# Two Helices and a Loop: Reading a Designed Minibinder on Cereblon

The target is cereblon from malvids, a group of flowering plants; the chain shown may be only one domain of the protein. Cereblon is best known as the substrate receptor of an E3 ubiquitin ligase. Every structure and every binding outcome below is computed, not measured.

Target sequence: MWKQIVGAPAMDDFVKKPDLLSFHIASKIPVSESTRQELLEIDGTSYRLRREINLLECFDRIRCKNCQTLIARRSDMLVMSTDGPLGAYVNPHGYVHEIMTLYKANGLVRKGRPATEYSWFPGYAWTIINCATCETQMGWLFTATNEKLKPRMFWGIRSSQVADDMQAYTDL

Starting binder sequence, 63 residues: MKEEEKKRRRKEFVKIFISFIEELKEKIRKSKDNSENGKLLDKLLTLLESLVRYGGFDRFISF

Computed backbone of the complex, before any changes:
């Protein structure tokens, strides 16, 4: 299966020829045509690789939509459901939230006390969290109510309240 | 295409892609390439793996 998809020569070629890999990666990053052309025109493998890393880091960084405070990184997302680290959840008022679950987040402050009613994650209490800078409601901190439950805490961030840094490099 | 089939294909793609990236990283590390390009490749592949595994990047890439 794997060899048929990528081929053994392709794997060995990438190891021996890092410039070939850098061009392959340039073809896969979801950027505008103009940004992709810039990547392809870079002279020098290390320069192309550095630009590609920067673009991936722009995708990785998640900021508050309102004030641009750095909140989290996609690479710190944590699987808390069978659907993965992103899920749709319904609150008691019928609103559906898409929630990113993460083991690490920054720039947030707790509001109020933990509560257990209507928790989407059995055994976890939830506490409202806001952006520390602009006070926009960002989601919830989930804390375990049972000494044996792991993880002991995790963050649930509303996807609607954040954005990554990739917009400057896409046609959206 | 049905939503269940799209989810299944995406999970299969992620599994295959991660396996490829892990094998590629291991071969680069066994070469003991301490050059700038070797270090940059390791960093790039590690970040890419994390973004595909956890960060939802699989929705934006294909082979």

## The site

The target offers a mostly helical surface. Its greasy residues include Phe14, Leu21, Ile25, Leu49, Ile53, Leu56 and Phe59. Charged residues surround them: Asp12, Lys28, Arg50, Glu57 and Asp83.

The binder lays two helices and a C-terminal loop on this surface. In helix 1, Phe20 and Leu24 pack on the target's Phe14, while Lys7 and Lys27 form salt bridges with Asp83 and Asp12. In helix 2, Leu40, Leu41, Leu44, Leu47, Leu48 and Leu51 supply most of the greasy contact, and Glu36 and Lys43 pair with Arg50 and Glu57. In the loop, Phe57 and Phe60 sit against Pro30 and Phe59.

Each design below is compared with the working design, the best so far. Try to guess each outcome from the old contacts before reading on.

## Asn37 to Asp and Gly55 to Phe

Both positions are in helix 2. Asn37 packs on the target's Thr45; Gly55 only grazes Phe59, Arg74 and Met77.

Scored together, the two mutations give a predicted loss, and the working design stays. Yet contacts are gained: Asp37 hydrogen-bonds to Ser46, and Phe55 packs on Phe59, Arg74 and Met166. The contacts do not explain the result.

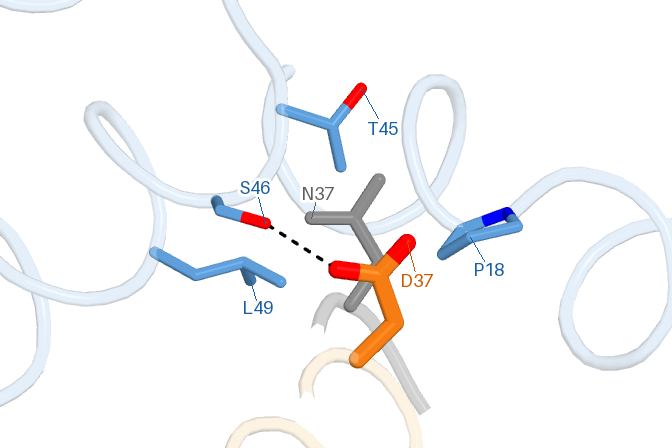
Close-up of Asn37 to Asp, with the old side chain gray, the new one orange, and the target's Pro18, Thr45, Ser46 and Leu49 blue. The close-ups each come from a single predicted structure, whose polar contacts are dashed; the text goes by what most predictions agree on, which may be fewer bonds.

## Phe57 to Leu and Ser62 to Asp

Both residues are in the loop. Phe57 packs on the target's Pro30, Leu56 and Phe59, and Ser62 makes a hydrogen bond to Lys28 through its backbone.

The paired substitution is predicted to enhance affinity for the target, and it becomes the working design. Leu57 still packs on Pro30 and Phe59, and Asp62 keeps the backbone hydrogen bond. A negative charge near Lys28 may help, though the pair was not separated.

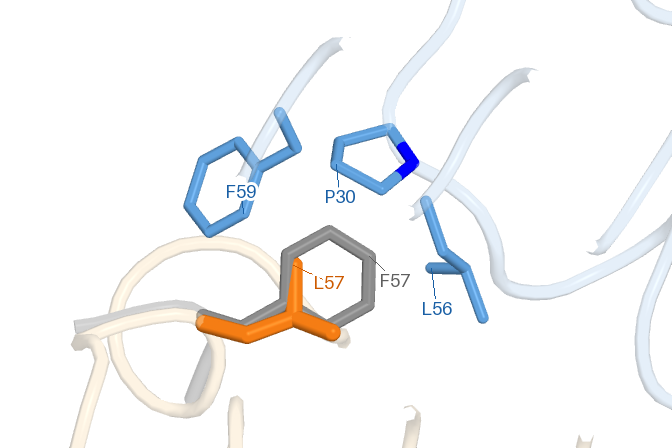
Close-up of Phe57 to Leu, with the target's Pro30, Leu56 and Phe59.

## Glu3 to Lys and Phe20 to Tyr

Both are in helix 1. Glu3 has no steady contact with the target, while Phe20 packs on Val6, Met11 and Phe14.

Against the target, these mutations make for an essentially unchanged binder, by prediction, so the working design stays. Lys3 also touches nothing steadily. Tyr20 keeps Met11 and Phe14 but loses Val6. Tyrosine is still a large aromatic, which probably explains why the change is tolerated.

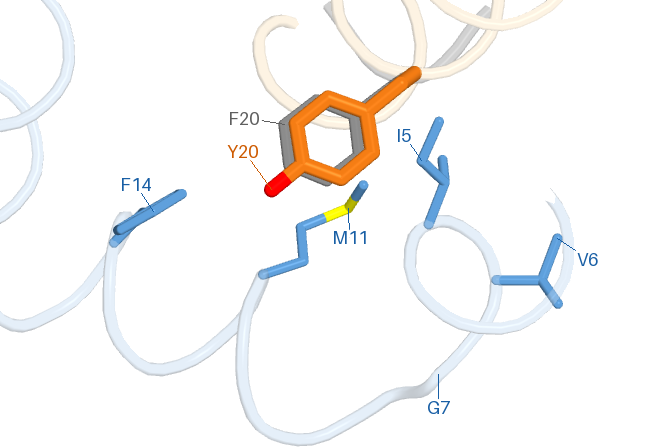
Close-up of Phe20 to Tyr, with the target's Ile5, Val6, Gly7, Met11 and Phe14.

## Glu36 to Ala and Leu51 to Gly

Both are in helix 2. Glu36 forms a salt bridge with the target's Arg50; Leu51 packs on Leu56, Phe59 and Asp60.

Predicted binding deteriorates, and the working design stays. Ala36 barely reaches Arg50, and Gly51 has no steady contact. The design gives up a charge pair and a greasy contact at once, a likely reason for the loss, but the two shares cannot be told apart.

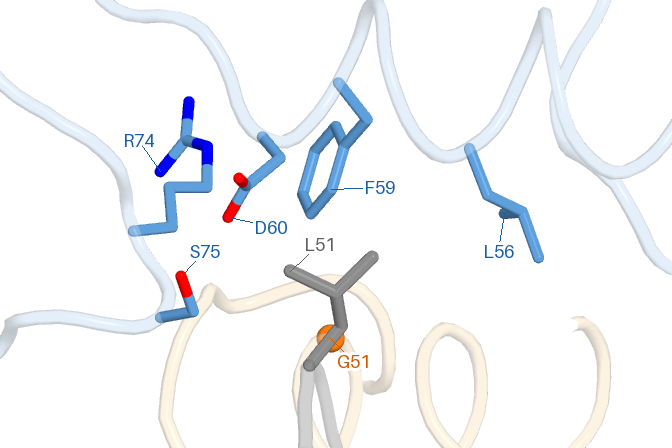
Close-up of Leu51 to Gly, with the target's Leu56, Phe59, Asp60, Arg74 and Ser75.

## Leu40 to Ser and Ile61 to Val

Leu40, in helix 2, packs on the target's Ser46, Leu49, Arg50 and Ile53. Ile61, in the loop, only brushes Trp2 and Lys28.

Scored as a pair, the verdict is neutral: predicted binding is about the same, and the working design stays. Ser40 keeps only Leu49, while Val61 packs on Met1. Elsewhere, the binder's Arg59 gains a salt bridge with Asp164 but also comes close to the like charge of Arg74. Contacts gained elsewhere may offset those lost at 40.

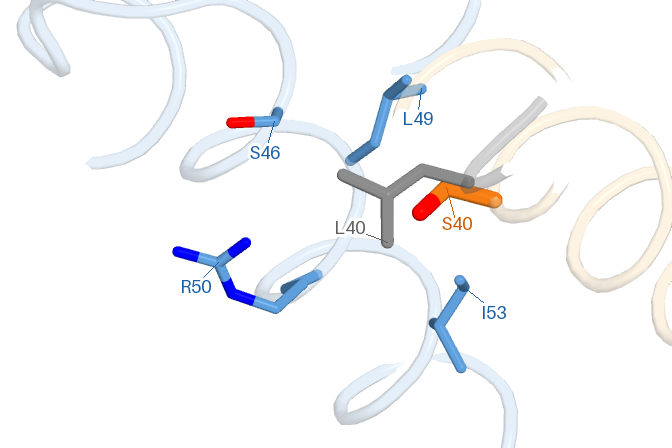
Close-up of Leu40 to Ser, with the target's Ser46, Leu49, Arg50 and Ile53.

## Leu40 to Ala and Phe60 to Trp

Leu40 has the contacts just described. Phe60, in the loop, packs on the target's Pro30 and Phe59.

This double substitution is predicted to reduce affinity for the target, and the working design stays. Ala40 keeps only Leu49, and Trp60 holds the same two partners as Phe60. Since Ser40 kept equally little in a design that held level, the lost contacts at 40 are not a sufficient explanation. The cause stays open.

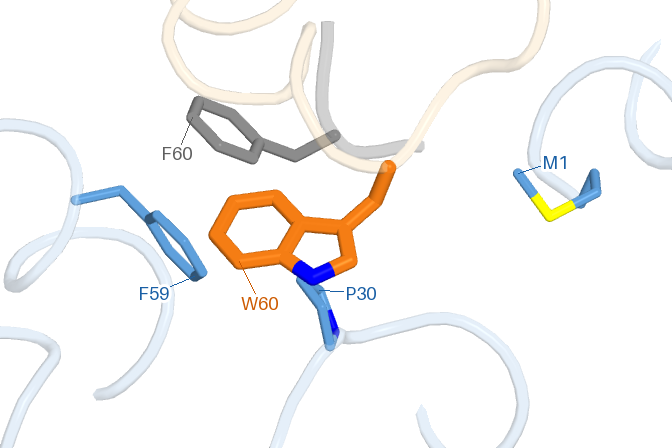
Close-up of Phe60 to Trp, with the target's Met1, Pro30 and Phe59.

## Lys27 to Val and Arg59 to Tyr

Lys27, in helix 1, packs on the target's Met11 and forms a salt bridge with Asp12. Arg59, in the loop, packs on Leu86.

Against the target, the pair makes for a binder predicted to be about as good as before, so the working design stays. The binder shifts its pose. Val27 loses the salt bridge but packs on Met11, Phe14 and Val15, and Tyr59 reaches Arg74, Leu86 and Met100. Greasy contact may compensate for the lost charge pair.

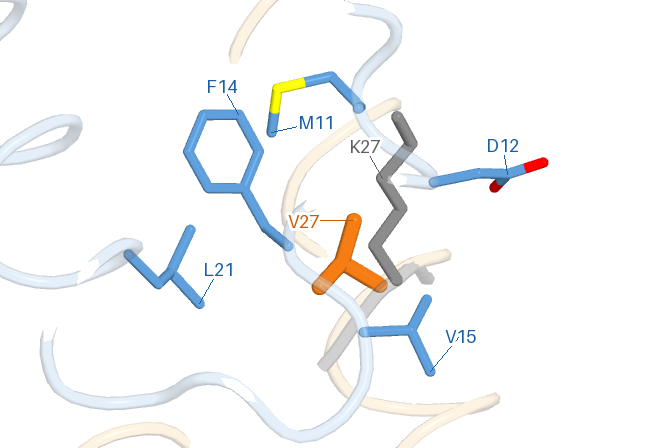
Close-up of Lys27 to Val, the old binder laid onto the new pose, with the target's Met11, Asp12, Phe14, Val15 and Leu21.

## Leu57 to Val and Arg59 to Ser

Both are in the loop. Leu57 packs on the target's Pro30 and Phe59, and Arg59 packs on Leu86.

Predicted binding deteriorates, and the working design stays. Val57 keeps Phe59 but loses Pro30, and Ser59 only grazes Lys28 and Pro30. Two shorter side chains leave less packing in this loop, which probably contributes.

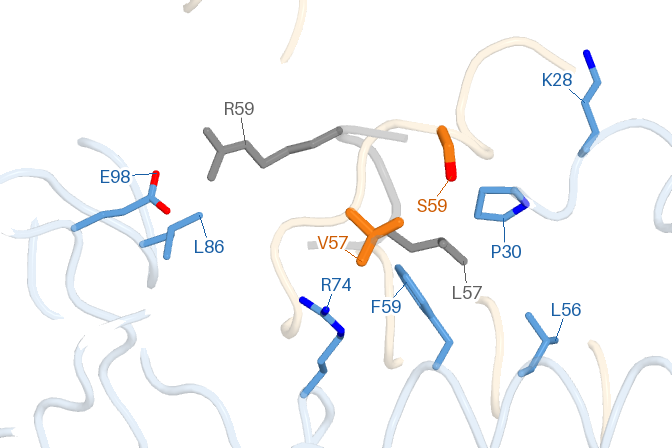
Close-up of Leu57 to Val and Arg59 to Ser, with the target's Lys28, Pro30, Leu56, Phe59, Arg74, Leu86 and Glu98.

## Glu36 to Arg and Phe63 to Ala

Glu36 forms its salt bridge with the target's Arg50. Phe63, the last residue of the loop, has no steady contact in the working design at this stage.

Scored together, these mutations give a predicted loss, and the working design stays. Arg36 packs on Ser46 but now sits near Arg50, where like charges repel. That swap from attraction to repulsion is the likelier culprit, as Ala63 gives up no steady contact.

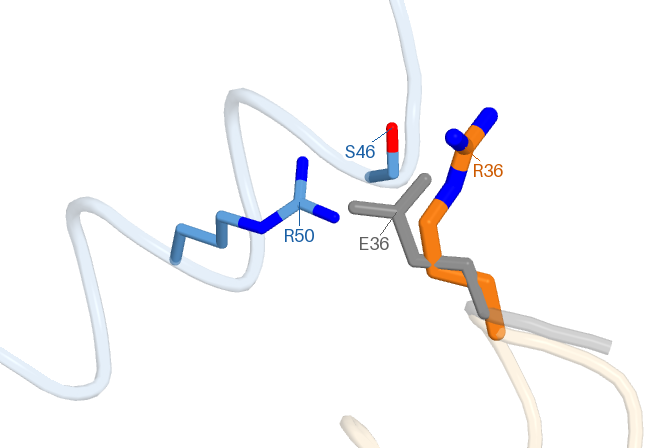
Close-up of Glu36 to Arg, with the target's Ser46 and Arg50.

## Lys11 to Arg and Ile28 to Phe

Both are in helix 1, at the margin of the interface. Lys11 just reaches the target's Thr82, and Ile28 just reaches Val15.

The double substitution is predicted to be neutral with respect to affinity, and the working design stays. Arg11 does no more than Lys11. Phe28 packs on Val15, Pro18 and Leu21, but Phe20 loses its contact with Phe14. That trade may be why the added aromatic brings no net benefit.

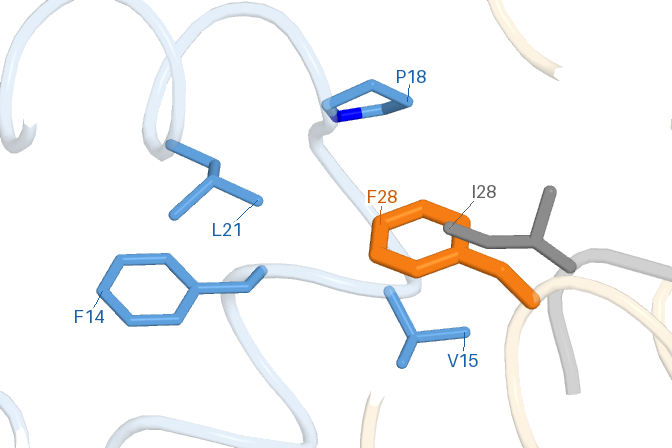
Close-up of Ile28 to Phe, with the target's Phe14, Val15, Pro18 and Leu21.

## Lys27 to Arg and Leu44 to Trp

Lys27 packs on the target's Met11 and pairs with Asp12. Leu44, in helix 2, packs on Ile25, Glu52 and Ile53.

Against the target, this pair makes for a much worse binder, by prediction, and the working design stays. Arg27 keeps both of its predecessor's contacts. Trp44 keeps all of Leu44's and adds Leu56, but Phe20 loses Phe14 and Leu48 loses Leu56. Tryptophan's bulk may push neighbors out of place.

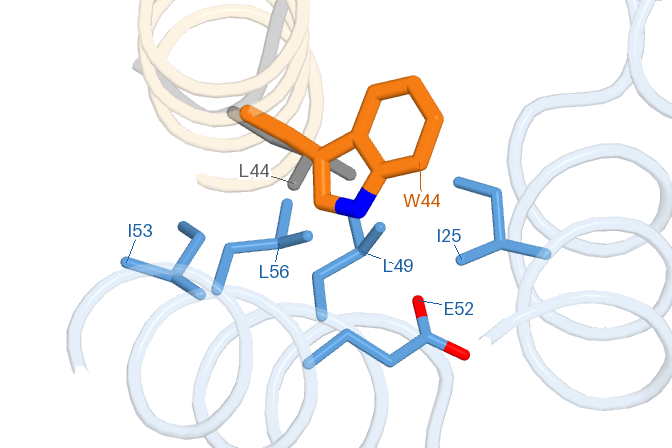
Close-up of Leu44 to Trp, with the target's Ile25, Leu49, Glu52, Ile53 and Leu56.

## Leu51 to Glu and Arg59 to Gly

Leu51 packs on the target's Leu56, Phe59 and Asp60. Arg59 packs on Leu86.

Predicted binding deteriorates sharply, and the working design stays. Glu51 keeps Phe59, and its side chain hydrogen-bonds to the backbone of Asp60, but its charge lies close to that residue's own negative charge. Gly59 touches nothing steadily. A charged group in a greasy spot beside a like charge probably costs more than the hydrogen bond returns.

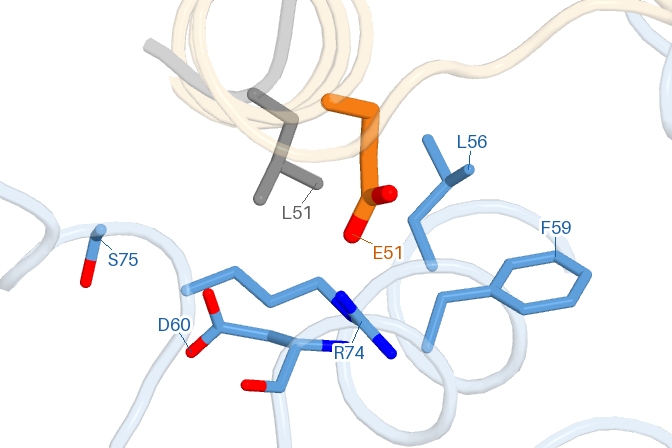
Close-up of Leu51 to Glu, with the target's Leu56, Phe59, Asp60, Arg74 and Ser75.

## Phe13 to Leu and Arg59 to Glu

Phe13, in helix 1, has no steady contact with the target. Arg59 packs on Leu86.

Scored as a pair, the verdict is a predicted gain, and this becomes the working design. Leu13 still touches nothing steadily, while Glu59 packs on Pro30. Phe60 moves from Pro30 and Phe59 to Ile25 and Lys28, and Leu44 gains Leu49. A negative charge in a loop near Lys28 may suit the site, but Leu13 could also contribute indirectly.

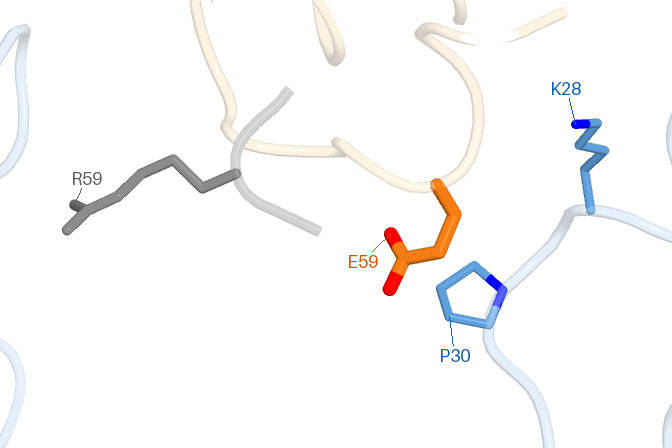
Close-up of Arg59 to Glu, the old binder laid onto the new pose, with the target's Lys28 and Pro30.

## Phe20 to Leu and Phe63 to His

Phe20 packs on the target's Met11 and Phe14. Phe63 is now engaged: it packs on Phe14, Leu21 and His24, and its backbone hydrogen-bonds to His24.

The pair is predicted to reduce affinity severely, and the working design stays. Leu20 packs only on Lys28, and His63 has no steady contact. The salt bridge between the binder's Asp62 and Lys28 also disappears. Losing aromatic packing at two places is a plausible reason, with the shares unresolved.

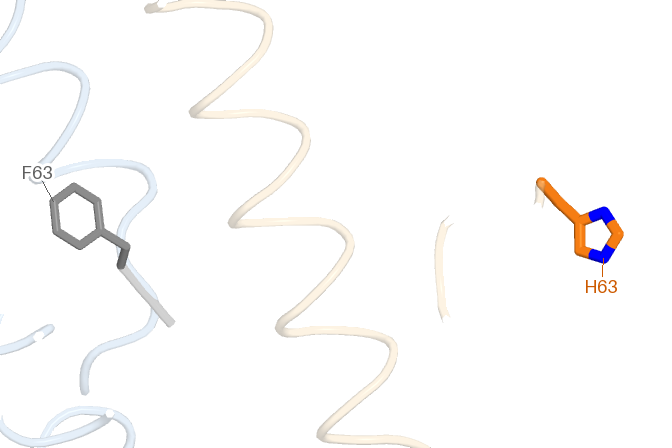
Close-up of Phe63 to His, the old binder laid onto the new pose, with no target residue close enough to be drawn.

## Asn37 to Gly and Phe60 to Met

Asn37 packs on the target's Thr45 and Leu49, and its side chain hydrogen-bonds to the backbone of Ser46. Phe60 packs on Ile25, Lys28 and Ile29.

Against the target, these mutations make for a worse binder, by prediction, and the working design stays. Gly37 barely touches Leu49, Met60 returns to Pro30 and Phe59, and Asp62 loses its salt bridge with Lys28. Glycine has no side chain to replace asparagine's hydrogen bond, which probably accounts for part of the loss.

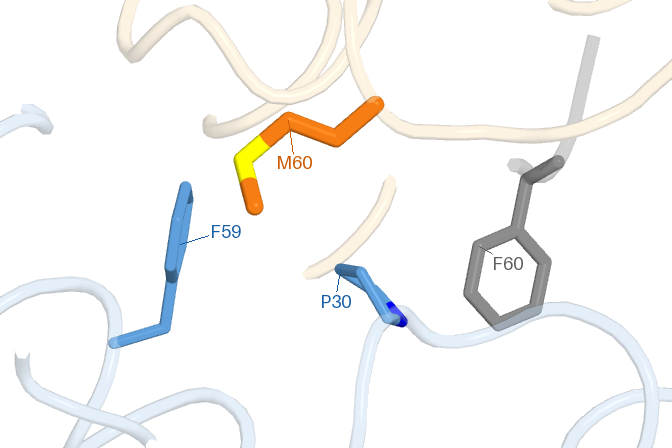
Close-up of Phe60 to Met, the old binder laid onto the new pose, with the target's Pro30 and Phe59.

## Leu41 to Met and Ser50 to Ala

Both are in helix 2. Leu41 packs on the target's Pro18, Leu21 and Leu49, and Ser50 barely reaches Ser75.

Predicted binding deteriorates, and the working design stays. Met41 keeps all three partners, and Ala50 packs on Ser75. Nearby, Lys27 loses Val15 and Leu44 loses Leu49. These small shifts do not clearly explain the loss.

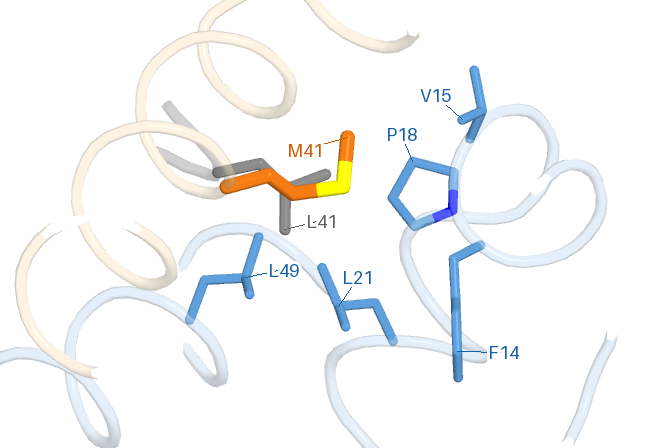
Close-up of Leu41 to Met, with the target's Phe14, Val15, Pro18, Leu21 and Leu49.

## The final design

The best design overall carries four mutations: Phe13 to Leu, Phe57 to Leu, Arg59 to Glu and Ser62 to Asp. It is predicted to bind far better than the starting design.

Final binder sequence: MKEEEKKRRRKELVKIFISFIEELKEKIRKSKDNSENGKLLDKLLTLLESLVRYGGLDEFIDF

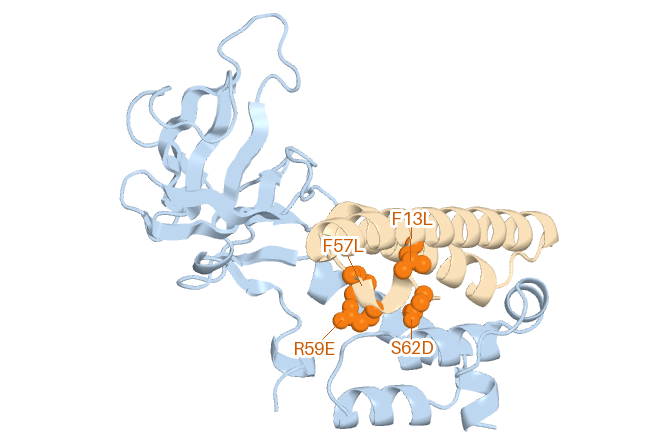
The whole final complex, with the target pale blue, the binder pale orange, and the side chains that differ from the start shown as orange spheres.

## What this target wants from a binder

The predictions favor a greasy ridge on helix 2, where Leu41, Leu44, Leu47, Leu48 and Leu51 meet the target's helices. Position 51 should stay hydrophobic: glycine and glutamate both appear in losing designs. Position 44 seems to want leucine's modest size, since tryptophan came with a large loss alongside a mild change at 27. Position 40 is less clear, as serine was tolerated in one pairing.

Around the ridge, charge should complement the target. Glu36 suits Arg50, and both replacements there, alanine and arginine, accompany losses. Lys27 pairs with Asp12, yet valine was tolerated in a shifted pose. In the loop, acidic residues at 59 and 62 fit a neighborhood containing Lys28, although each arrived with a partner mutation.

Position 20 favors a large aromatic: tyrosine held level, while leucine appeared in a much worse design. Phe63 matters once it is packed against Phe14, Leu21 and His24. Phe60 and Asn37 are also best left alone on present evidence, though no mutation there was tested by itself.

The things to avoid are like charges facing Arg50 or Asp60, oversized side chains within the leucine ridge, and lost packing in the loop. Added contacts alone are a poor guide: several designs gained them and were still predicted to bind worse.